Side-chain swaps in an antibody Fv against an archaeal core-binding domain protein

The target is a core-binding (CB) domain-containing protein from Archaea, possibly a single domain of it.

Target sequence: MAEEERKPFVEKCEAILDEFYDYLVDEKSLSERTANSHYQVIHIFNEFLARQTDVGDYSEVTKGIANTYFKQWYRRKVWGGPNIDRISITLKKFFLFLKEKKGIHNKKVLEE

Starting Fv: VH: EVQLLESGGDLIQPGGSLRLSCAASGVRLKHYFMSWVRQAPGKGLEWVSIIDYDGEAYYADSVKGRFTISRDNSKNTLYLQMHSLRAEDTAVYYCARNGYAFNLDVWGKGTTVTVSS VL: DIVMTQSPSFLSASVGDRVTITCRASQGIKFHLAWYQQKPGKAPKLLIQAADDLESGVPSRFSGSGSGTEFTLTISSLQPEDFATYYCQQLGTYPYTFGQGTKVEIK

Predicted complex (target, then binder):
Amino acid sequence: MAEEERKPFVEKCEAILDEFYDYLVDEKSLSERTANSHYQVIHIFNEFLARQTDVGDYSEVTKGIANTYFKQWYRRKVWGGPNIDRISITLKKFFLFLKEKKGIHNKKVLEE
Amino acid sequence: EVQLLESGGDLIQPGGSLRLSCAASGVRLKHYFMSWVRQAPGKGLEWVSIIDYDGEAYYADSVKGRFTISRDNSKNTLYLQMHSLRAEDTAVYYCARNGYAFNLDVWGKGTTVTVSS
Amino acid sequence: DIVMTQSPSFLSASVGDRVTITCRASQGIKFHLAWYQQKPGKAPKLLIQAADDLESGVPSRFSGSGSGTEFTLTISSLQPEDFATYYCQQLGTYPYTFGQGTKVEIK
């Protein structure tokens, strides 16, 4: 996809991310500090999807994208973000949120 | 759409004080490092200050002790409190959002501070 | 403080030219460098982050390269809208200093 065609996906992702933060604080009772750490990981994940992949919906995310390619890119490009060891925890919480609250299903990413 | 709008720039005498505001829309400031950058007339960009998620702040040596960056998350607004203003502080002041690599990915339109006798 | 030195400070070029701007850091900053474009009377605009990652919506004629202390911004075929001032910024260590700028003007 050309970069102009990806803008609607990016904007949708940003709105969903604010909903995820509110869900973590309001429904899951996480502290704002902890919820913000999850927010940062997903913000960076959304940037990765937009820059490094052709993904147009979260249901298209593969295990290779979410675990292998994202972590490789993160080590190289992210400065000052959350510890990389915590990424898998956040991605699991996020994809469960997508399933439960947004009706977006991706069994592949949730599998252990 | 993320937008940043600065205000509070004015003409002021040396030694005076001024507070700049930066109102954000389309984004919740509490999640981002935020910066102030200034540009004197006809000159280049100069980094002024940055504030992290937790309110810890860092400053350029030229403003340290005179300027204070802060924010009010309930108003979604960034501030720059300036004291002991000097002619050298005359500039357009931009607020900007830091991305995950600290690059400034969203900029306001700027507000002009003129310090003159 | 890390001093960022841009070369050239001023550049005269024609539409269609390949333009190269360099930025040199006084200490190693790995890939922690951004490039900005600024047109008169406007706020700067991010072009490139992390030395070589093109910002979304920026034309593909812009590219960045380099690491350590030497960095390059290239415009492969200069367009009328590219006449502007370009700044690099190091993001490795506080204070996050800018280069002095490179003004690109029509020949």
């Amino acid at each position: 996809m050309a970069e102009e065609e990806r803008k609607p996906f990016v904007e949708k992702c940003e709105a969903i991310l604010d909903e995820f933060y509110d869900y973590l604080v309001d429904e899951k009772s996480l502290s704002e500090r902890t919820a913000n750490s999850h927010y940062q990981v997903i913000h960076i994940f959304n940037e990765f999807l937009a820059r490094q992949t052709d993904v147009g919906d979260y249901s298209e995310v593969t295990k290779g994208i979410a675990n292998t390619y994202f972590k490789q890119w993160y080590r190289r490009k992210v400065w000052g973000g959350p510890n990389i060891d915590r990424i898998s925890i956040t991605l699991k919480k996020f994809f469960l949120f997508l399933k439960e609250k947004k009706g977006i299903h991706n069994k592949k990413v949730l599998e252990e | 759409e993320v937008q940043l709008l600065e205000s509070g720039g004015d003409l002021i005498q040396p030694g005076g004080s001024l507070r700049l505001s930066c109102a954000a829309s389309g984004v919740r400031l509490k999640h981002y490092f935020m910066s102030w950058v200034r540009q004197a007339p006809g000159k280049g960009l100069e980094w002024v200050s940055i504030i992290d998620y937790d309110g810890e702040a860092y400053y350029a040596d030229s403003v340290k002790g005179r300027f204070t960056i802060s924010r009010d998350n309930s108003k979604n607004t960034l501030y720059l409190q300036m004291h002991s203003l000097r002619a050298e502080d005359t500039a357009v002041y931009y607020c900007a959002r830091n991305g995950y690599a600290f690059n400034l990915d969203v900029w306001g339109k700027g507000t002009t501070v003129t310090v003159s006798s | 403080d890390i001093v960022m030195t841009q070369s050239p400070s001023f550049l005269s070029a024609s539409v269609g030219d390949r333009v190269t701007i360099t930025c040199r850091a006084s200490q190693g900053i790995k890939f922690h460098l951004a490039w900005y474009q600024q047109k008169p009377g406007k706020a700067p605009k991010l072009l490139i982050q992390a030395a070589d990652d093109l910002e979304s919506g920026v034309p593909s004629r812009f590219s960045g390269s380099g690491s350590g202390t030497e960095f390059t911004l290239t415009i492969s075929s200069l367009q009328p809208e590219d006449f502007a001032t370009y700044y690099c910024q190091q993001l490795g260590t506080y204070p996050y200093t800018f280069g002095q700028g490179t003004k690109v003007e029509i020949k």

The site is mostly helical. It runs from acidic Asp18 and Asp22, past Tyr21 and Tyr39, to Ile44, Glu47, Arg51, Trp73 and Lys77, and includes a loop bearing Trp79. Numbering is sequential along each chain. Antibody residues are labelled heavy or light, and all others belong to the target. The structures and the effects on binding all come from computation, not experiment. Each step modifies the best design so far, called the incumbent.

In step 1, judged against the starting design, heavy F102L with light L54M confers essentially no change in predicted binding. Leucine rests on Trp79 and Gly80 as phenylalanine does, and the hydrogen bond from light position 54 to Arg51 survives, as suits a bond made by the backbone. Neither swap is kept.

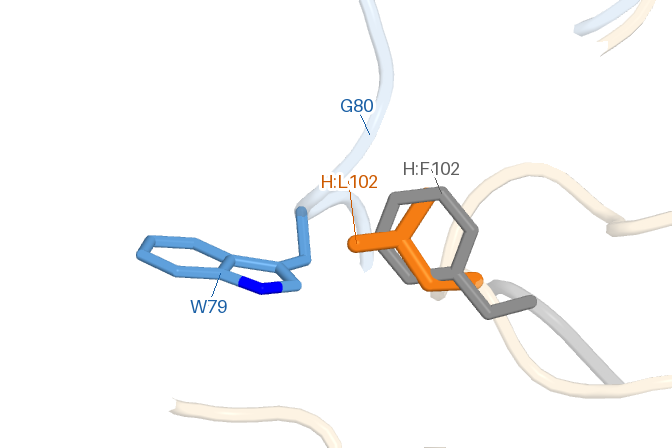
Heavy F102L beside Trp79 and Gly80, with the old side chain gray, the new one orange and target residues blue. In every panel, a dashed line is a polar contact in that particular model; some don't hold up in repeat predictions, and the text doesn't count them.

If we introduce heavy R28K and heavy Y100I in step 2, we see much looser predicted binding. In the incumbent, heavy Arg28 forms a salt bridge with Asp22, and heavy Tyr100 lies against Ile44, Glu47, Trp73 and Val78. The variant cannot be placed reliably, so its contacts are unknown, and it is discarded.

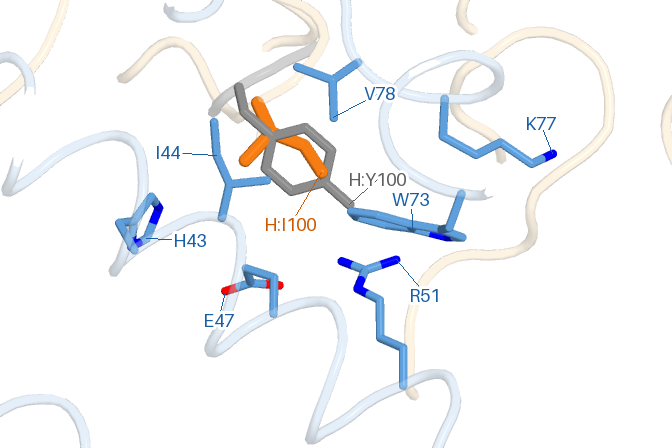
Heavy Y100I among Ile44, Glu47, Trp73 and Val78.

Swapped into the incumbent in step 3, light F31D and light H32R do not appreciably alter modelled binding. Light position 31 only grazes Arg76 before and after, while arginine takes over histidine's contact with Trp79, plausibly because both offer a flat group to the indole. The incumbent stays.

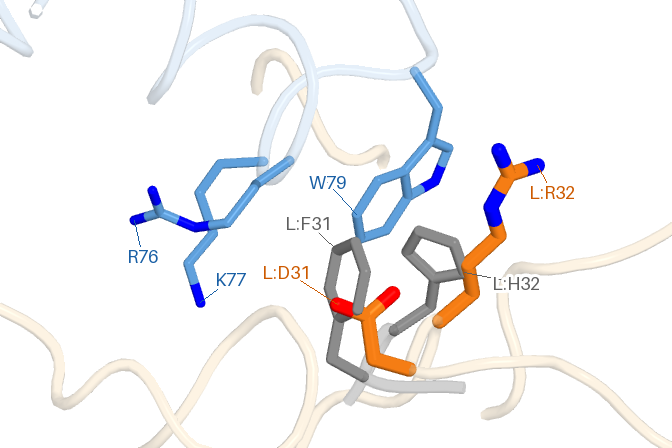
Light H32R and light F31D near Arg76, Lys77 and Trp79.

Relative to the incumbent, light H32L with light D52W confers diminished predicted binding in step 4. Leucine still meets Trp79, but tryptophan replaces a salt bridge to Lys77 with simple packing. Heavy Phe102 also leaves Trp79. A new salt bridge from heavy Lys30 to Glu32 apparently does not compensate, and the pair is dropped.

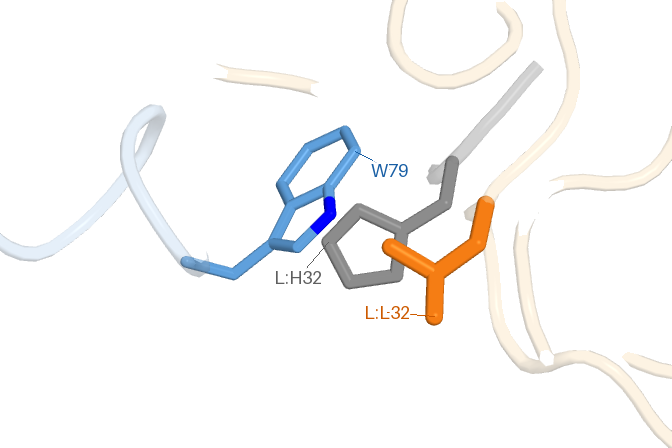
Light H32L beside Trp79.

With heavy Y100P and light Q49Y in step 5, we see looser computed binding. Proline retains only Ile44 from the surface that heavy Tyr100 covers. The new framework tyrosine merely brushes Arg51 and Trp73, and heavy Tyr53 gains contact with Asn36. Lost aromatic packing is a likely cost, and neither swap is kept.

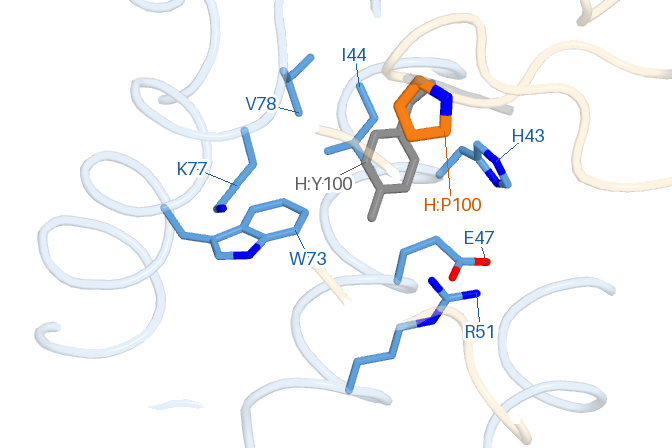
Heavy Y100P with Ile44, Glu47, Trp73 and Val78.

Placed in the incumbent in step 6, heavy Y100W and light D53Q severely impair predicted binding. No dependable complex emerges, and both are rejected. Light Asp53 has only marginal contact with Arg51, Gln52 and Lys77 beforehand, so tryptophan may fit the tyrosine's place poorly, although the lost negative charge could also matter.

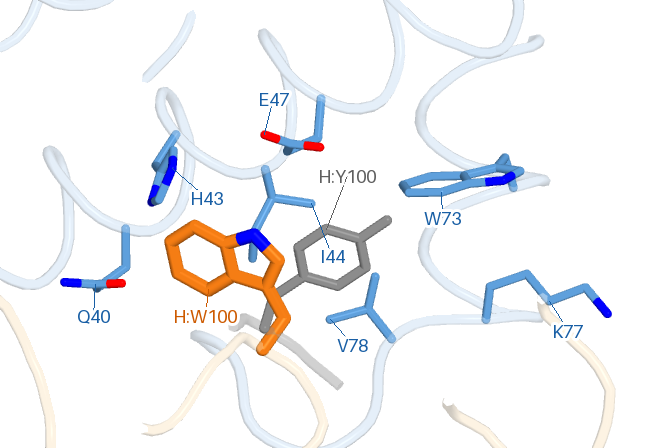
Heavy Y100W near His43, Ile44, Glu47 and Trp73.

In step 7, heavy Y53S with light Y96D confers greatly diminished modelled binding compared with the incumbent, which stays. Heavy Tyr53 ordinarily leans on Gln40, and light Tyr96 skims Trp79. Both rings give way to small polar groups, but the resulting structure is too uncertain to show which loss matters.

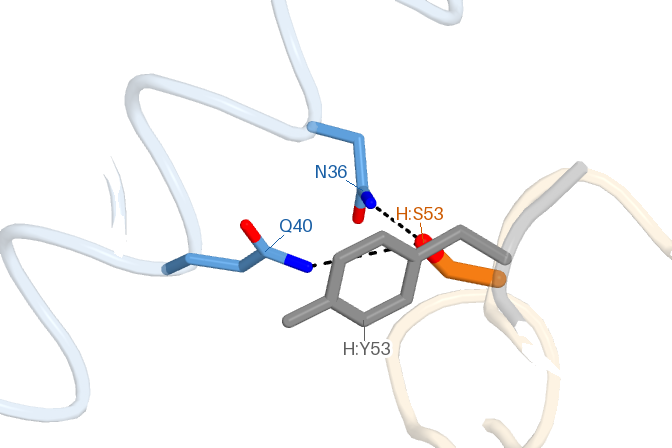
Heavy Y53S beside Asn36 and Gln40.

If we introduce heavy R28P and light F31I in step 8, predicted binding loosens. Isoleucine settles against Arg76, but proline gives up arginine's hold on Asp18 and Asp22, and heavy Tyr32 loses its hydrogen bond to Tyr39. The polar losses seem to outweigh the added packing, and the pair is set aside.

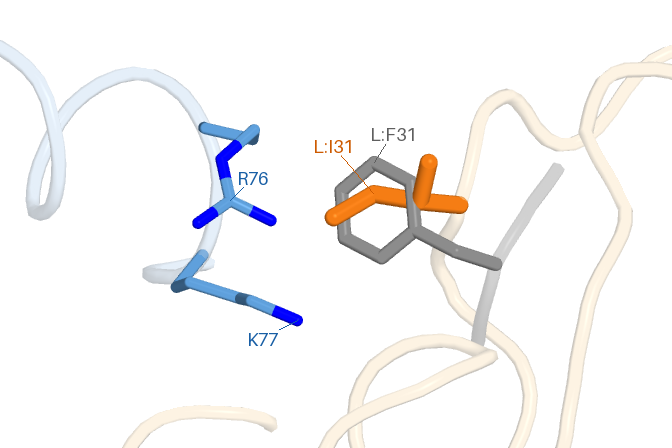
Light F31I beside Arg76 and Lys77.

Swapped in at step 9, heavy H31F and light E55Q impair computed binding. Phenylalanine preserves the packing against Tyr21 and Tyr39 and the backbone hydrogen bond to Gln40, but lacks histidine's bond to Asn36. Neutral glutamine forfeits the salt bridge to Arg51, and heavy Arg28 slips off Asp18. Either swap could be responsible, and the incumbent stands.

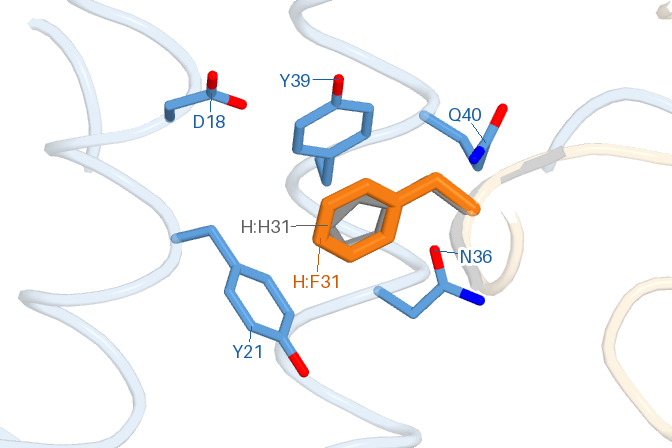
Heavy H31F among Tyr21, Asn36, Tyr39 and Gln40.

Judged against the incumbent in step 10, heavy H31V with light S56K confers much weaker predicted binding. Valine removes the ring that meets Tyr21 and Tyr39, while lysine replaces a serine that hardly reaches Glu3. The missing ring is a plausible cause, but there is no reliable structure to confirm it. Both swaps are dropped.

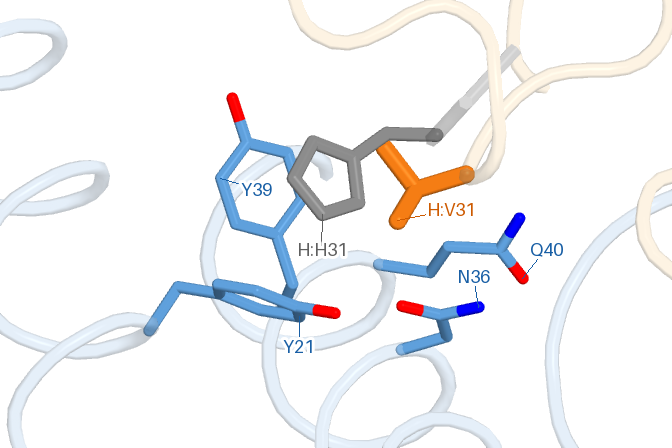
Heavy H31V with Tyr21, Asn36, Tyr39 and Gln40.

On introducing heavy Y100L and light Y96H in step 11, we see looser modelled binding. Leucine reaches Ile44, Glu47 and Trp73 but not Val78, and light position 96 loses its faint contact with Trp79. An aliphatic side chain appears to be only a partial substitute for heavy Tyr100. The incumbent remains.

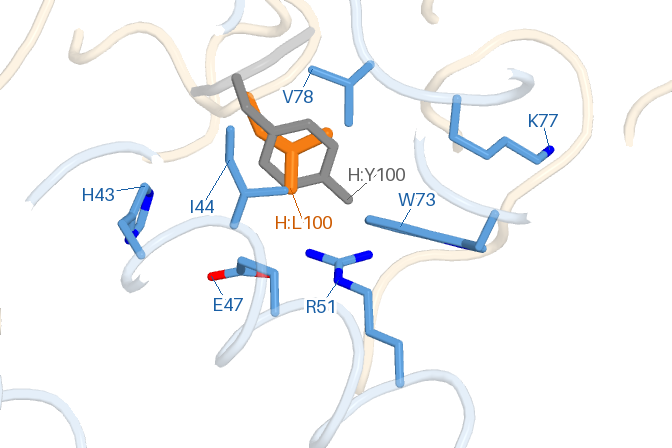
Heavy Y100L among Ile44, Glu47, Trp73 and Val78.

Put into the incumbent in step 12, heavy Y53D and light D52A sharply impair predicted binding. They remove the ring next to Gln40 and the carboxylate paired with Lys77. Either loss could matter, since the variant has no trustworthy binding geometry to examine, and it is rejected.

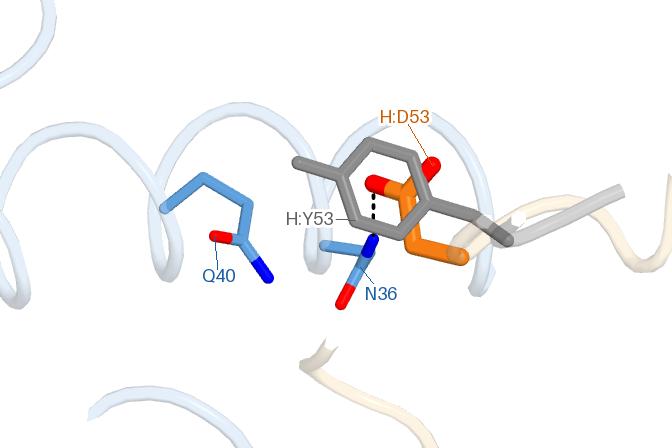
Heavy Y53D near Asn36 and Gln40.

Against the incumbent, heavy R28N with light S56V confers far weaker computed binding in step 13. Short, neutral asparagine cannot form arginine's salt bridge with Asp22, whereas light Ser56 is peripheral to begin with. The lost charge is therefore a suspect, though the new contacts cannot be resolved. Neither swap advances.

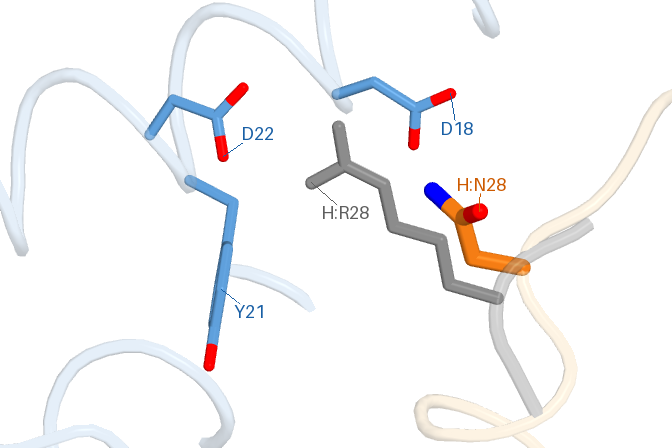
Heavy R28N near Asp18, Tyr21 and Asp22.

If we introduce light D52S and light S56D in step 14, we see much looser predicted binding. The Fv has no well-defined position on the target, and the incumbent stays. Serine removes the charge facing Lys77, and an aspartate near Glu3 might add repulsion.

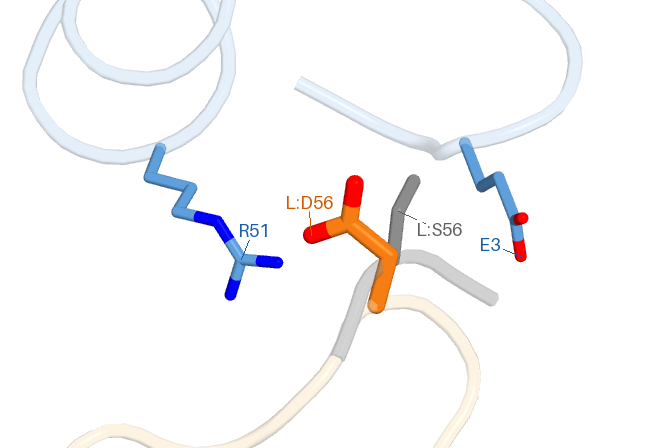
Light S56D with Glu3 and Arg51.

Swapped into the incumbent in step 15, heavy H31F and heavy A101N strongly boost predicted binding. Where alanine scarcely reaches the target, asparagine hydrogen-bonds to the backbone of Lys77, Trp79 and Gly80 and lies against Trp79. An amide suits exposed backbone because it both donates and accepts hydrogen bonds. Phenylalanine again keeps Tyr21, Tyr39 and Gln40 but loses Asn36. Heavy Arg28 trades packing against Asp18 for a bond to its backbone, and heavy Tyr100 leaves Trp73. Given step 9, asparagine is the likelier source of the gain, although it is never tested alone. Both swaps are carried forward.

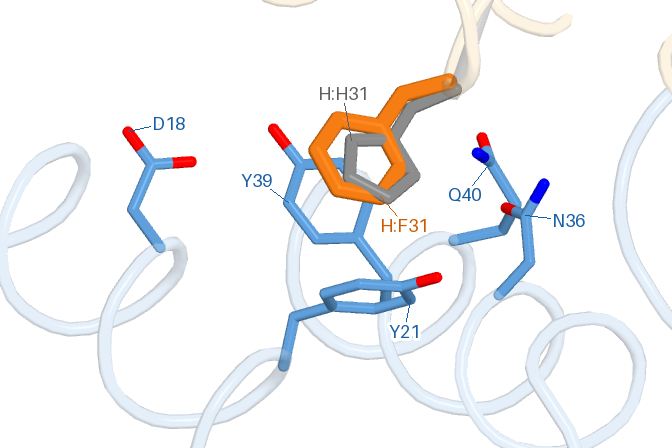
Heavy H31F with Asp18, Tyr21, Asn36, Tyr39 and Gln40.

Judged against this new incumbent in step 16, heavy Y32F with light H32R confers improved modelled binding. Heavy Tyr32 by now only grazes Tyr39 and His43, whereas phenylalanine, lacking the hydroxyl, sits against His43. Arginine maintains the Trp79 contact. Heavy Tyr100 regains Trp73 and hydrogen-bonds to Arg51, and the backbone of light Ala50 bonds to Lys77. The benefit may thus reflect a broader settling of the interface. Both swaps join the incumbent.

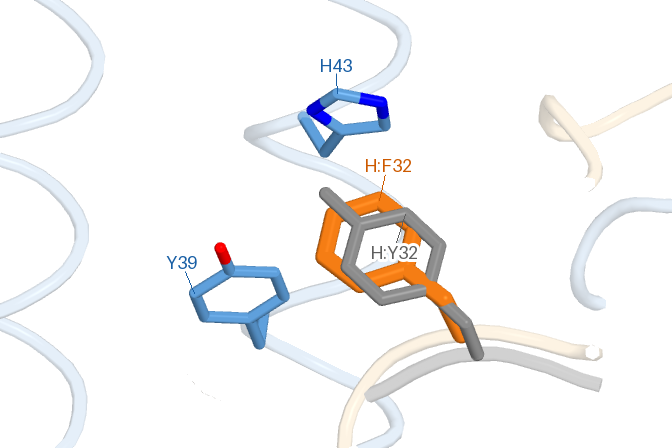
Heavy Y32F beside Tyr39 and His43.

With heavy R28K and heavy F31G in step 17, we see far looser predicted binding. Lysine touches Asp18 but reproduces neither arginine's salt bridges to Asp18 and Asp22 nor its bond to the Asp18 backbone, suggesting that charge alone is insufficient. Glycine has no ring to offer Tyr21 and Tyr39. Hydrogen bonds elsewhere to Tyr21, Gln40 and Arg51 also disappear, despite new contacts at Arg33 and Asn36. The pair is discarded.

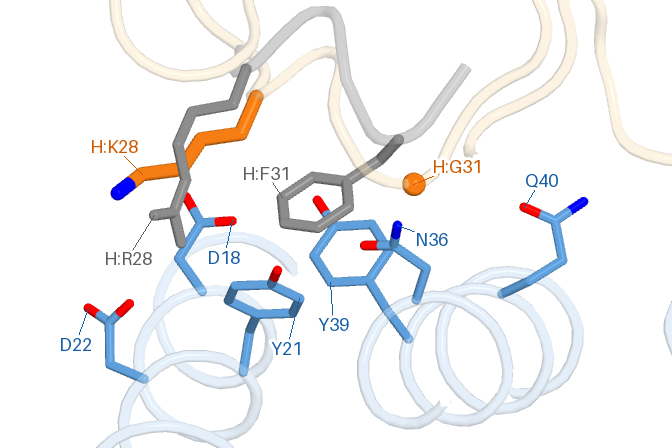
Heavy F31G and heavy R28K near Asp18, Tyr21, Asp22 and Tyr39.

Swapped in at step 18, heavy F31W and light E55R impair computed binding. Tryptophan keeps phenylalanine's contacts and adds Asp18. The charge reversal gains a salt bridge to Glu47 but turns attraction to Arg51 into a like-charge approach. Heavy Lys30 pairs with Glu32 and the light Leu54 backbone bonds to Arg51, while heavy-chain hydrogen bonds to Asp18, Tyr21 and Arg51 are lost. These mixed changes single out no cause, and the incumbent stays.

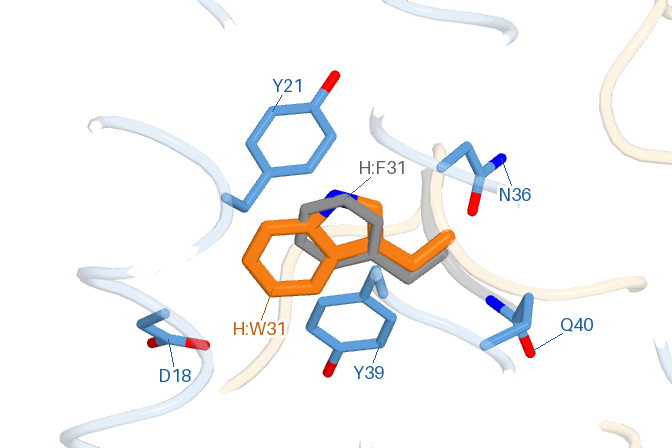
Heavy F31W among Asp18, Tyr21, Tyr39 and Gln40.

The best design overall comes from step 16 and carries heavy H31F, Y32F and A101N together with light H32R. It is predicted to bind far better than the start, with a confidently modelled interface.

Final Fv: VH: EVQLLESGGDLIQPGGSLRLSCAASGVRLKFFFMSWVRQAPGKGLEWVSIIDYDGEAYYADSVKGRFTISRDNSKNTLYLQMHSLRAEDTAVYYCARNGYNFNLDVWGKGTTVTVSS VL: DIVMTQSPSFLSASVGDRVTITCRASQGIKFRLAWYQQKPGKAPKLLIQAADDLESGVPSRFSGSGSGTEFTLTISSLQPEDFATYYCQQLGTYPYTFGQGTKVEIK

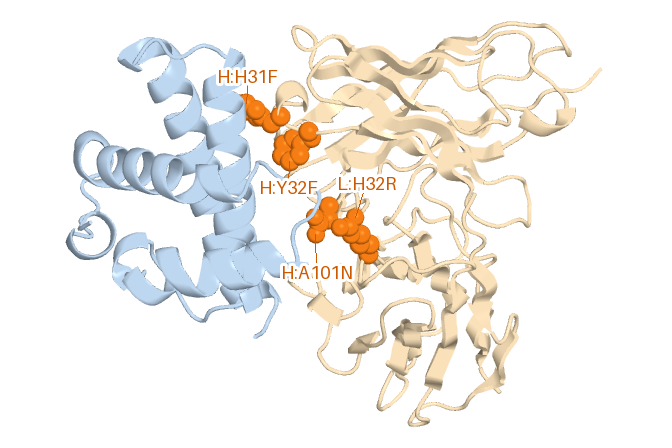
The whole final complex, with the target pale blue, the binder pale orange and side chains that differ from the start as orange spheres.

Because the swaps come in pairs, individual preferences remain inferences. The predictions favor arginine at heavy 28 for Asp18 and Asp22, a ring at heavy 31 for Tyr21 and Tyr39, phenylalanine at heavy 32 for His43, and tyrosine at heavy 53 for Gln40. They favor tyrosine at heavy 100, spanning Ile44, Glu47, Trp73 and Val78, next to an asparagine at heavy 101 that engages the backbone around Trp79. Acidic side chains at light 52, 53 and 55 complement Lys77 and Arg51. Packing against Trp79 seems more permissive, accepting phenylalanine or leucine at heavy 102 and histidine or arginine at light 32. The predictions argue against replacing heavy Arg28, Tyr53 or Tyr100, shrinking heavy 31 to a ringless residue, or removing the light-chain negative charges that face Lys77 and Arg51.